# Side chains at the interface of a nanobody and a DUF2087 protein

The target was a DUF2087 domain-containing protein from Cyanophyceae: MIGRDQVKKMLSRLLNGGLLNRLPKKFSDTELLMASAASSFSAKQQYSEQEVNDHLVNWLRGFTDPTGLDHVTVRRCLIDLKFLLRNPSGSSYWTNEAKISSVLALEARSIHPRDVLSEIQREREARKRVARNDHE

The starting binder, a nanobody numbered sequentially rather than by an antibody scheme, was: QVQLVESGGGLVQAGGSLRLSCAASRSTFRFNYMGWYRQAPGKQRELVADISSDGETDYADSVKGRFTIARDNAKNTAYLQMNSLKPEDTAVYYCNALRIGPLVINLWGQGTQVTVSS

Structure prediction before any mutation:
Amino acid sequence: MIGRDQVKKMLSRLLNGGLLNRLPKKFSDTELLMASAASSFSAKQQYSEQEVNDHLVNWLRGFTDPTGLDHVTVRRCLIDLKFLLRNPSGSSYWTNEAKISSVLALEARSIHPRDVLSEIQREREARKRVARNDHE
Amino acid sequence: QVQLVESGGGLVQAGGSLRLSCAASRSTFRFNYMGWYRQAPGKQRELVADISSDGETDYADSVKGRFTIARDNAKNTAYLQMNSLKPEDTAVYYCNALRIGPLVINLWGQGTQVTVSS
């Protein structure tokens, strides 16, 4: 189970180069990212596949490049890693709270990758201003 | 290094058929999913169909009943049979293969043009 600081550290590493354009190659990073995605859904609610798609498109906005990482890839990972469950027909989806809790501490669920990227960009801009104002 | 080798595609009259193939060359493992996306000019890339290693399929609503995806796990190859083609199916079709763990691998083919004339 991973806490707030560890989630921020992992996301900062993944997003240091800007928009995420692929799944992390390291399995533990992908599992943590998928747990974060799953935690954005409402617990004990059932979703149609289209509702899952729309939710994931919205969740990915602002921190991913969709030409490299899209909502279908994320949905497939969520299903395979058991963060998201579905009936055999695929007509209904719901979160696996036990699986999410096994990976993320409750306090880590408030961290959105979009916000982590925004903070990196703000810090980068602040360092540029200090560097420009630094007179020898 | 694993590469996706795509074949099929081309120009066809409305109502016609095409068959796309995608093989994962030099792979020593199976992919959890293989499938196709497509991108028409001015539109976002969308899933057309994919198939899991266990044979579970998923189709875009716009192609259900017209397209059939299958895979041959021994050859690491997927096939997309496209029947009753419409001008709206005109796009570049990209093969995709996804493996989840112990390394995560998400591969894309170079793309194959499919053009359906009315």

All structures and changes in binding were predicted by computer, and none was measured in the lab.

## The CDR loops and the target's helical face

The first variant swapped the binder's Asn32 to His in CDR1 and Val104 to Trp in CDR3, and was predicted to weaken binding greatly. Asn32 had hydrogen-bonded to target Asp80. Val104 had nestled among target Leu23, Lys25, Phe27 and Thr30, its backbone hydrogen-bonded to that of Lys25. The variant could not be placed reliably on the target. Tryptophan may have been too bulky, but either swap could have been responsible. The starting design remained the current lead.

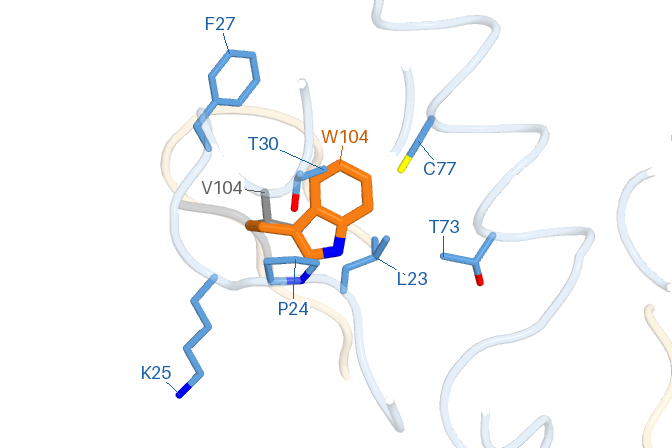
Binder Val104 to Trp, laid onto the earlier design's pose, with the old side chain gray, the new one orange, and target residues including Leu23, Lys25, Phe27 and Thr30 blue. Dashes in these pictures mark polar contacts in a single prediction; some don't hold up in repeat predictions, and the text doesn't count them.

Swapping the binder's Asp50 to Val, in CDR2, was expected to reduce affinity sharply. Aspartate had formed a salt bridge with Arg76 on a target helix, whereas valine found no lasting partner. Binder Tyr37 also stopped resting against target Asp70. A hydrocarbon side chain cannot balance arginine's positive charge, so the missing salt bridge was the likely cause.

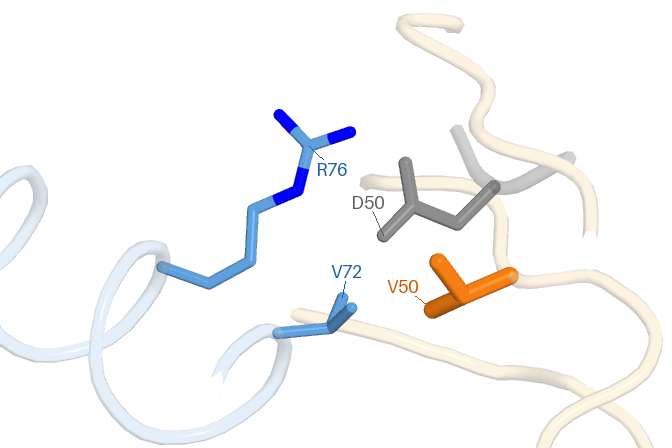
Binder Asp50 to Val, beside target Val72 and Arg76.

A variant with only binder Val104 to Leu was predicted to bind far more weakly. Valine had fitted against target Leu23, Lys25, Phe27 and Thr30, but leucine yielded no dependable model of the complex. Both side chains are hydrophobic, which pointed to shape. Valine is shorter and branches next to the backbone, favoring the extended conformation that often suits hydrogen bonding between two backbones.

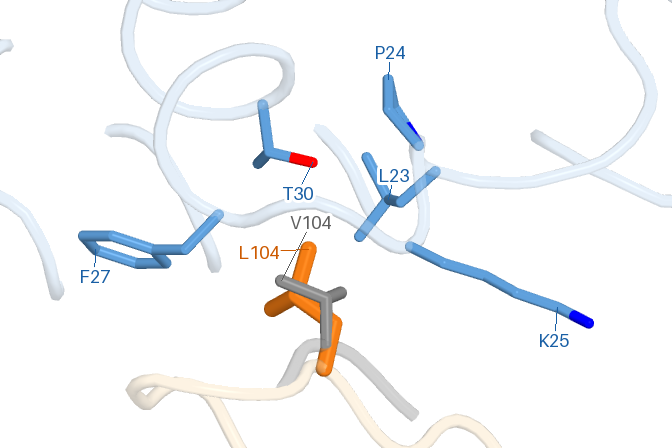
Binder Val104 to Leu, among target Leu23, Pro24, Lys25, Phe27 and Thr30.

Also in CDR3, binder Ile100 to Phe was expected to reduce affinity by a large margin. Isoleucine had lain against target Cys77, Asp80 and Leu81, and with phenylalanine the binder's position became uncertain. A broad, rigid ring may not have fitted the space that an aliphatic chain had occupied.

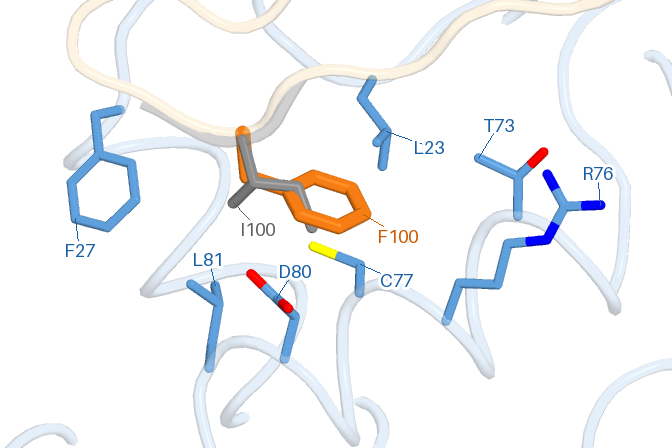
Binder Ile100 to Phe, with target residues including Phe27, Cys77, Asp80 and Leu81.

Binder Glu56 to Ala in CDR2, together with Ile100 to Leu, was predicted to weaken binding. Alanine gave up the salt bridge to Arg86, on a target strand, and made no stable contact in its place. Leu100 still met target Asp80 and Leu81 but no longer Cys77, and binder Asn32 lost its hydrogen bond to target Asp80. This variant could not show how the cost was shared between the swaps.

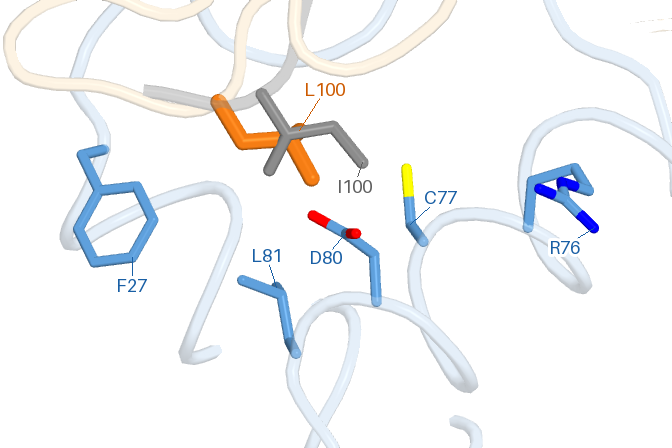
Binder Ile100 to Leu, near target Phe27, Arg76, Cys77, Asp80 and Leu81.

Made alone, binder Ile100 to Leu was expected to reduce affinity. Of isoleucine's target partners, leucine kept Asp80 and lost Cys77 and Leu81. Hydrogen bonds from binder Tyr33 to target Asp80 and from binder Tyr37 to target Asp70 also disappeared. In this background, moving a side-chain branch was enough to do harm, perhaps by shifting how the whole binder sat.

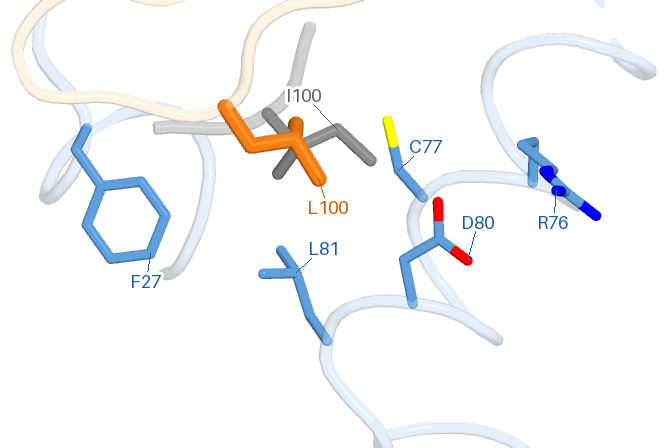
Binder Ile100 to Leu, with target residues including Cys77, Asp80 and Leu81.

## CDR2 and the target's arginines

The binder swaps Glu56 to Gln and Asp58 to Thr were predicted to leave binding about unchanged, and were not kept. Glu56 had paired with target Arg86, and Asp58 with target Arg75 and Arg76. Gln56 only grazed target Arg86 and Pro88, while Thr58 brushed target Glu49 and Arg75. Asp58 had also sat near the negative charge of target Glu49, so relief of that repulsion may have offset the lost salt bridges. Alternatively, those bridges may have been worth little, as is common when water competes for the charges.

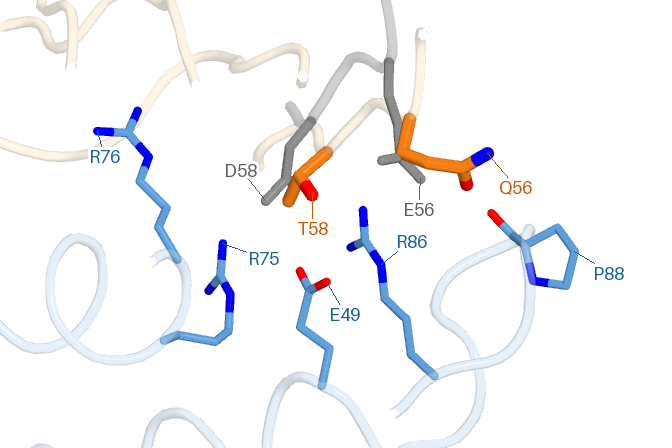
Binder Asp58 to Thr and Glu56 to Gln, with target Glu49, Arg75, Arg76, Arg86 and Pro88.

Combining binder Asp58 to Leu with Leu98 to Arg in CDR3 was expected to reduce affinity severely. Asp58 had attracted target Arg75 and Arg76, and Leu98 had leaned on target Thr73. No trustworthy bound arrangement emerged for the variant. Removing an acid and adding a base near the target's arginines could have caused repulsion, though the swaps were not tested separately.

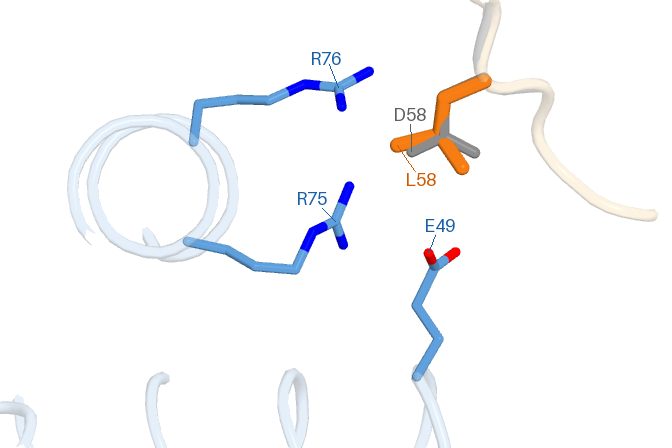
Binder Asp58 to Leu, laid onto the earlier design's pose, near target Glu49, Arg75 and Arg76.

## CDR1 and the length of CDR3

With binder Tyr33 to Ile in CDR1 and Asn106 to Leu in CDR3, binding was predicted to weaken greatly. Tyr33 had rested against target Arg76 and Asp80 and hydrogen-bonded to the latter, while Asn106 had only skimmed target Gly68 and Thr73. The variant's placement was too uncertain to reveal new contacts. Isoleucine lacks tyrosine's ring and hydroxyl, making that swap a plausible but unproven cause.

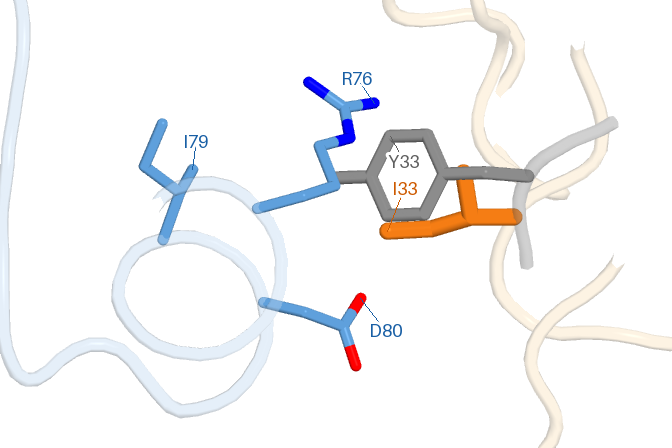
Binder Tyr33 to Ile, beside target Arg76, Ile79 and Asp80.

Binder Ile100 to Lys and Val104 to Asn were together expected to reduce affinity steeply. The original residues had covered the target around Cys77 and Leu81 and around Leu23 and Phe27, respectively. Their replacements gave no convincing complex. Charged and polar groups pay a price for leaving water, and these largely nonpolar surfaces probably offered little in return.

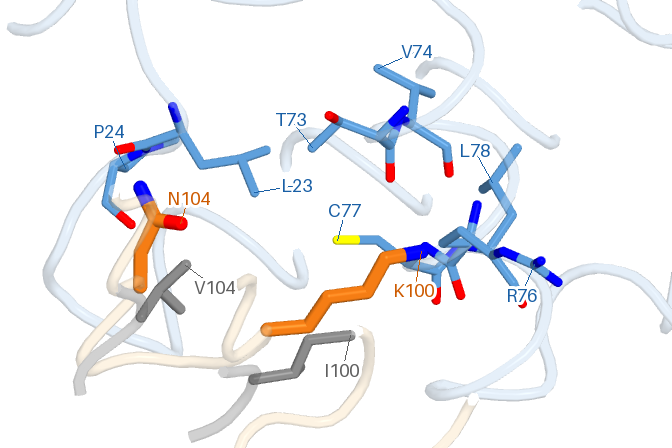
Binder Val104 to Asn and Ile100 to Lys, laid onto the earlier design's pose, with target residues including Leu23, Thr73, Arg76 and Cys77.

Swapping binder Leu98 to Lys and Pro102 to Arg, both in CDR3, was predicted to weaken binding drastically. Leu98 had contacted target Thr73, and Pro102 had scarcely reached target Phe27. The variant had no well-defined position on the target. Extra positive charge may have suited this arginine-rich site poorly, and losing proline may have loosened the loop.

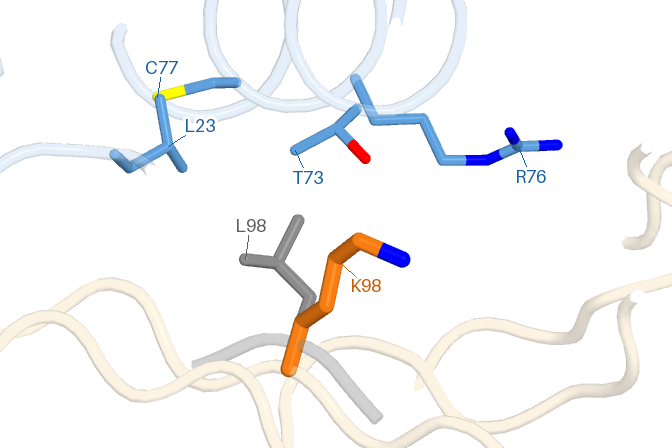
Binder Leu98 to Lys, near target Leu23, Thr73, Arg76 and Cys77.

A variant carrying binder Tyr33 to Trp and Val104 to Leu was expected to have much lower affinity. It could not be positioned with any certainty, leaving unclear what became of tyrosine's contacts with target Arg76 and Asp80, or valine's around target Lys25. Leu104 had already been very costly alone, so the result said little about tryptophan at position 33.

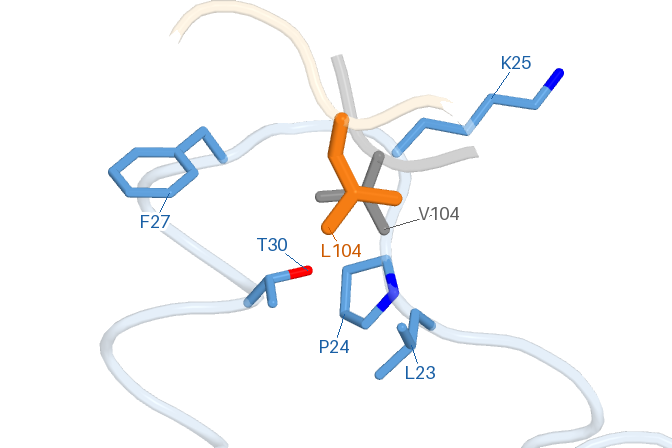
Binder Val104 to Leu, with target Leu23, Pro24, Lys25, Phe27 and Thr30.

Binder Leu103 to Ile, in CDR3, was expected to leave affinity essentially the same, and the starting design stayed the current lead. Both side chains made only glancing contact with target Lys25. Exchanging these isomers had mattered at position 100, but here there was probably little close packing to disturb.

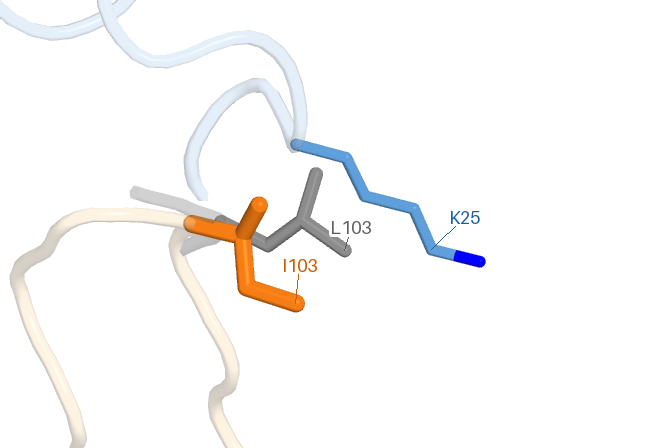
Binder Leu103 to Ile, beside target Lys25.

Pairing binder Asn32 to His with Ile100 to Tyr was predicted to weaken binding severely. Asn32 had hydrogen-bonded to target Asp80, and Ile100 had sat against target Cys77, Asp80 and Leu81. The modelled variant was too uncertain for a comparison of contacts. Its outcome echoed that of phenylalanine at position 100, although His32 may also have contributed.

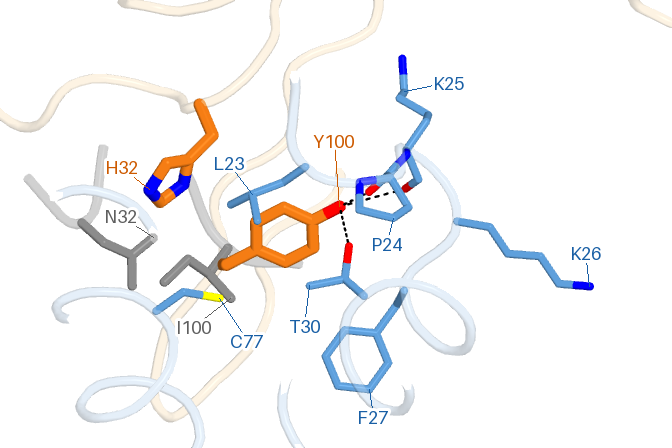
Binder Ile100 to Tyr and Asn32 to His, with target residues including Leu23, Lys25, Phe27 and Cys77.

## The end of CDR3 and the target's loops

The binder swap Asn106 to His was predicted to strengthen binding. Asparagine had hardly reached target Gly68 and Thr73, whereas histidine settled against Leu69, in a target loop, and Thr73, in the adjoining helix. Its flat, polar ring probably filled space that the smaller amide had left open. This variant became the current lead, and His106 was carried forward.

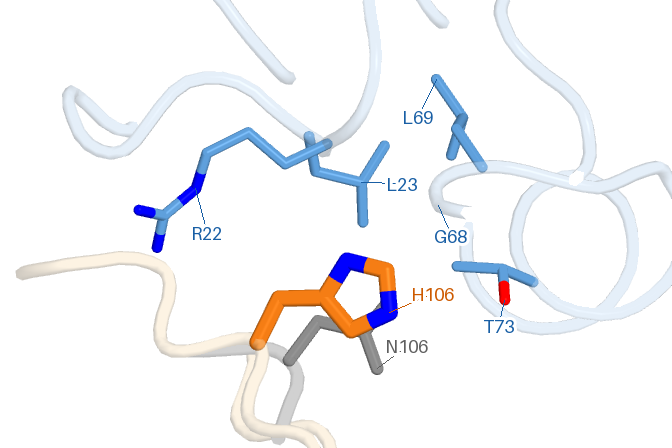
Binder Asn106 to His, among target Arg22, Leu23, Gly68, Leu69 and Thr73.

On that lead, binder Asp58 to Tyr with His106 to Asp was expected to reduce affinity greatly. Tyr58 lost the salt bridges to target Arg75 and Arg76 and merely brushed Glu49. Asp106 gave up the packing on target Leu69 and Thr73, only grazing Leu23 and Gly68. Binder Tyr37 switched its hydrogen bond from target Asp70 to Arg76, and binder Asn32 lost its bond to target Asp80. Both swaps removed contacts, so neither could take the blame alone.

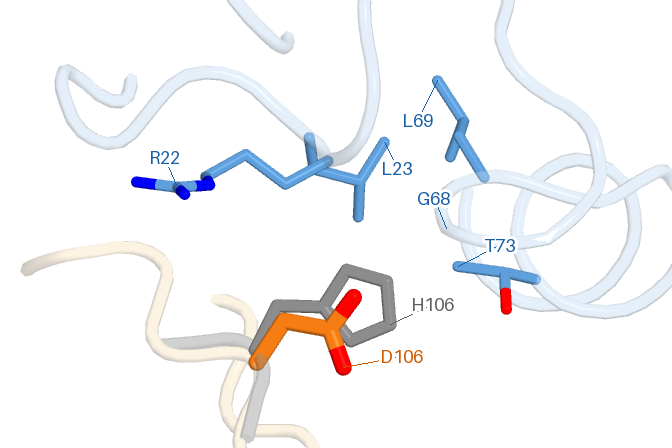
Binder His106 to Asp, near target Arg22, Leu23, Gly68, Leu69 and Thr73.

## The target surface from Arg75 to Asp80

Changing the current lead's Asn32 to Gly was predicted to weaken binding. Without a side chain, this CDR1 position lost its hydrogen bond to target Asp80 and held no persistent contact. Binder Tyr33 also lost its bond to target Asp80, and binder Arg45 its bond to the backbone of target Thr67. Glycine's flexibility may have unsettled the loop and, through it, the wider interface.

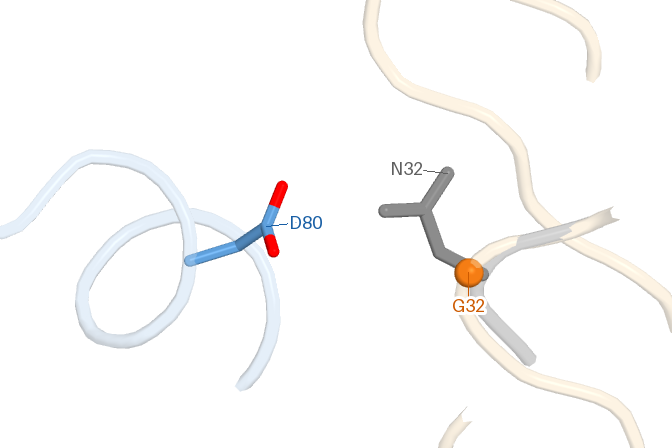
Binder Asn32 to Gly, beside target Asp80.

Binder Asp58 to Glu together with Ile100 to Leu was expected to enhance affinity, and both swaps were kept. Glu58 retained the salt bridges to target Arg75 and Arg76 and stayed near the like charge of Glu49. Leu100 lay against target Cys77 and Asp80 but lost Leu81. Binder His106 gained a backbone hydrogen bond to target Arg22 while leaving Thr73, and binder Asn32 lost its bond to target Asp80.

These contacts did not clearly explain the gain. Leu100 had been unfavorable in the starting design, so the longer reach of Glu58, the presence of His106, or both may have changed the balance. No variant tested Glu58 alone.

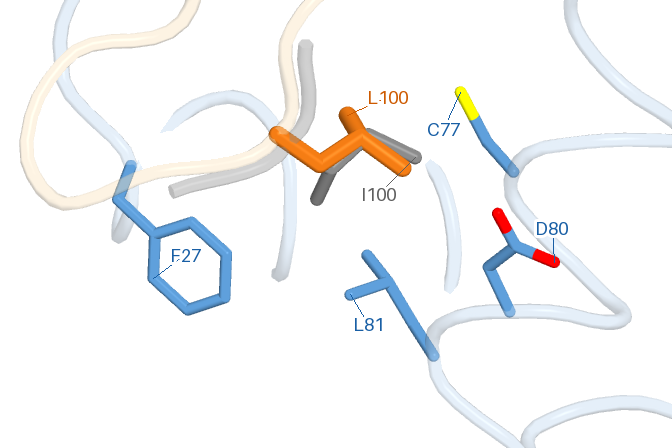
Binder Ile100 to Leu, against target Phe27, Cys77, Asp80 and Leu81.

## The whole interface

The best design overall carried Asp58 to Glu, Ile100 to Leu and Asn106 to His. It was predicted to bind far more strongly than the starting nanobody, with a confidently modelled interface.

Its sequence was: QVQLVESGGGLVQAGGSLRLSCAASRSTFRFNYMGWYRQAPGKQRELVADISSDGETEYADSVKGRFTIARDNAKNTAYLQMNSLKPEDTAVYYCNALRLGPLVIHLWGQGTQVTVSS

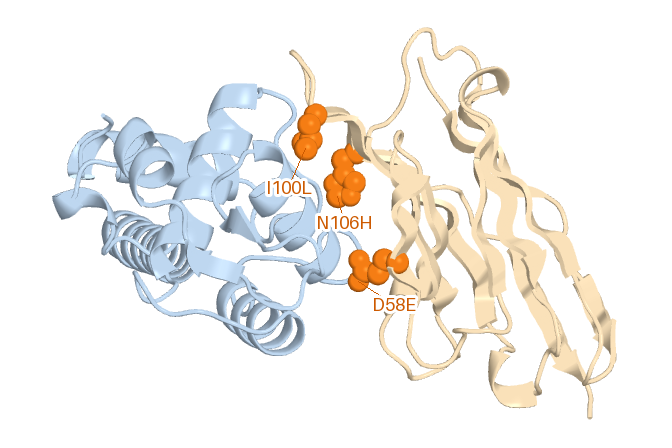
The whole final complex, with the target pale blue, the binder pale orange, and the side chains that differ from the start as orange spheres.

In CDR3, the predictions favored aliphatic side chains of closely matched shape. Binder Val104 fitted against target Leu23, Lys25, Phe27 and Thr30, and even leucine there was very costly. Binder position 100 suited isoleucine or, depending on the other swaps, leucine against target Cys77 and Asp80. Histidine was preferred to asparagine at binder position 106, where it finally lay against target Arg22 and Leu23. Binder Leu98 also ended up against target Leu23, while position 103 accepted leucine or isoleucine.

In CDR2, the predictions favored acids facing the target's arginines, most clearly binder Asp50 opposite target Arg76. Binder Glu56 and Glu58 also formed salt bridges, although a pair of neutral polar residues was tolerated there. In CDR1, Tyr33 offered a ring and a hydrogen bond to target Asp80, and asparagine was preferred to glycine at position 32. The binder's framework residues Tyr37, Arg45, Leu47 and Trp108 met target Asp70, Thr67, Val72 and Gly68, respectively, but were never varied.

The predictions argued most directly against valine in place of the binder's Asp50, a larger residue at 104, an aromatic ring at 100 and glycine at 32. They also disfavored adding positive charge to CDR3, replacing Tyr33, and putting leucine or tyrosine at 58, though that evidence came only from paired swaps.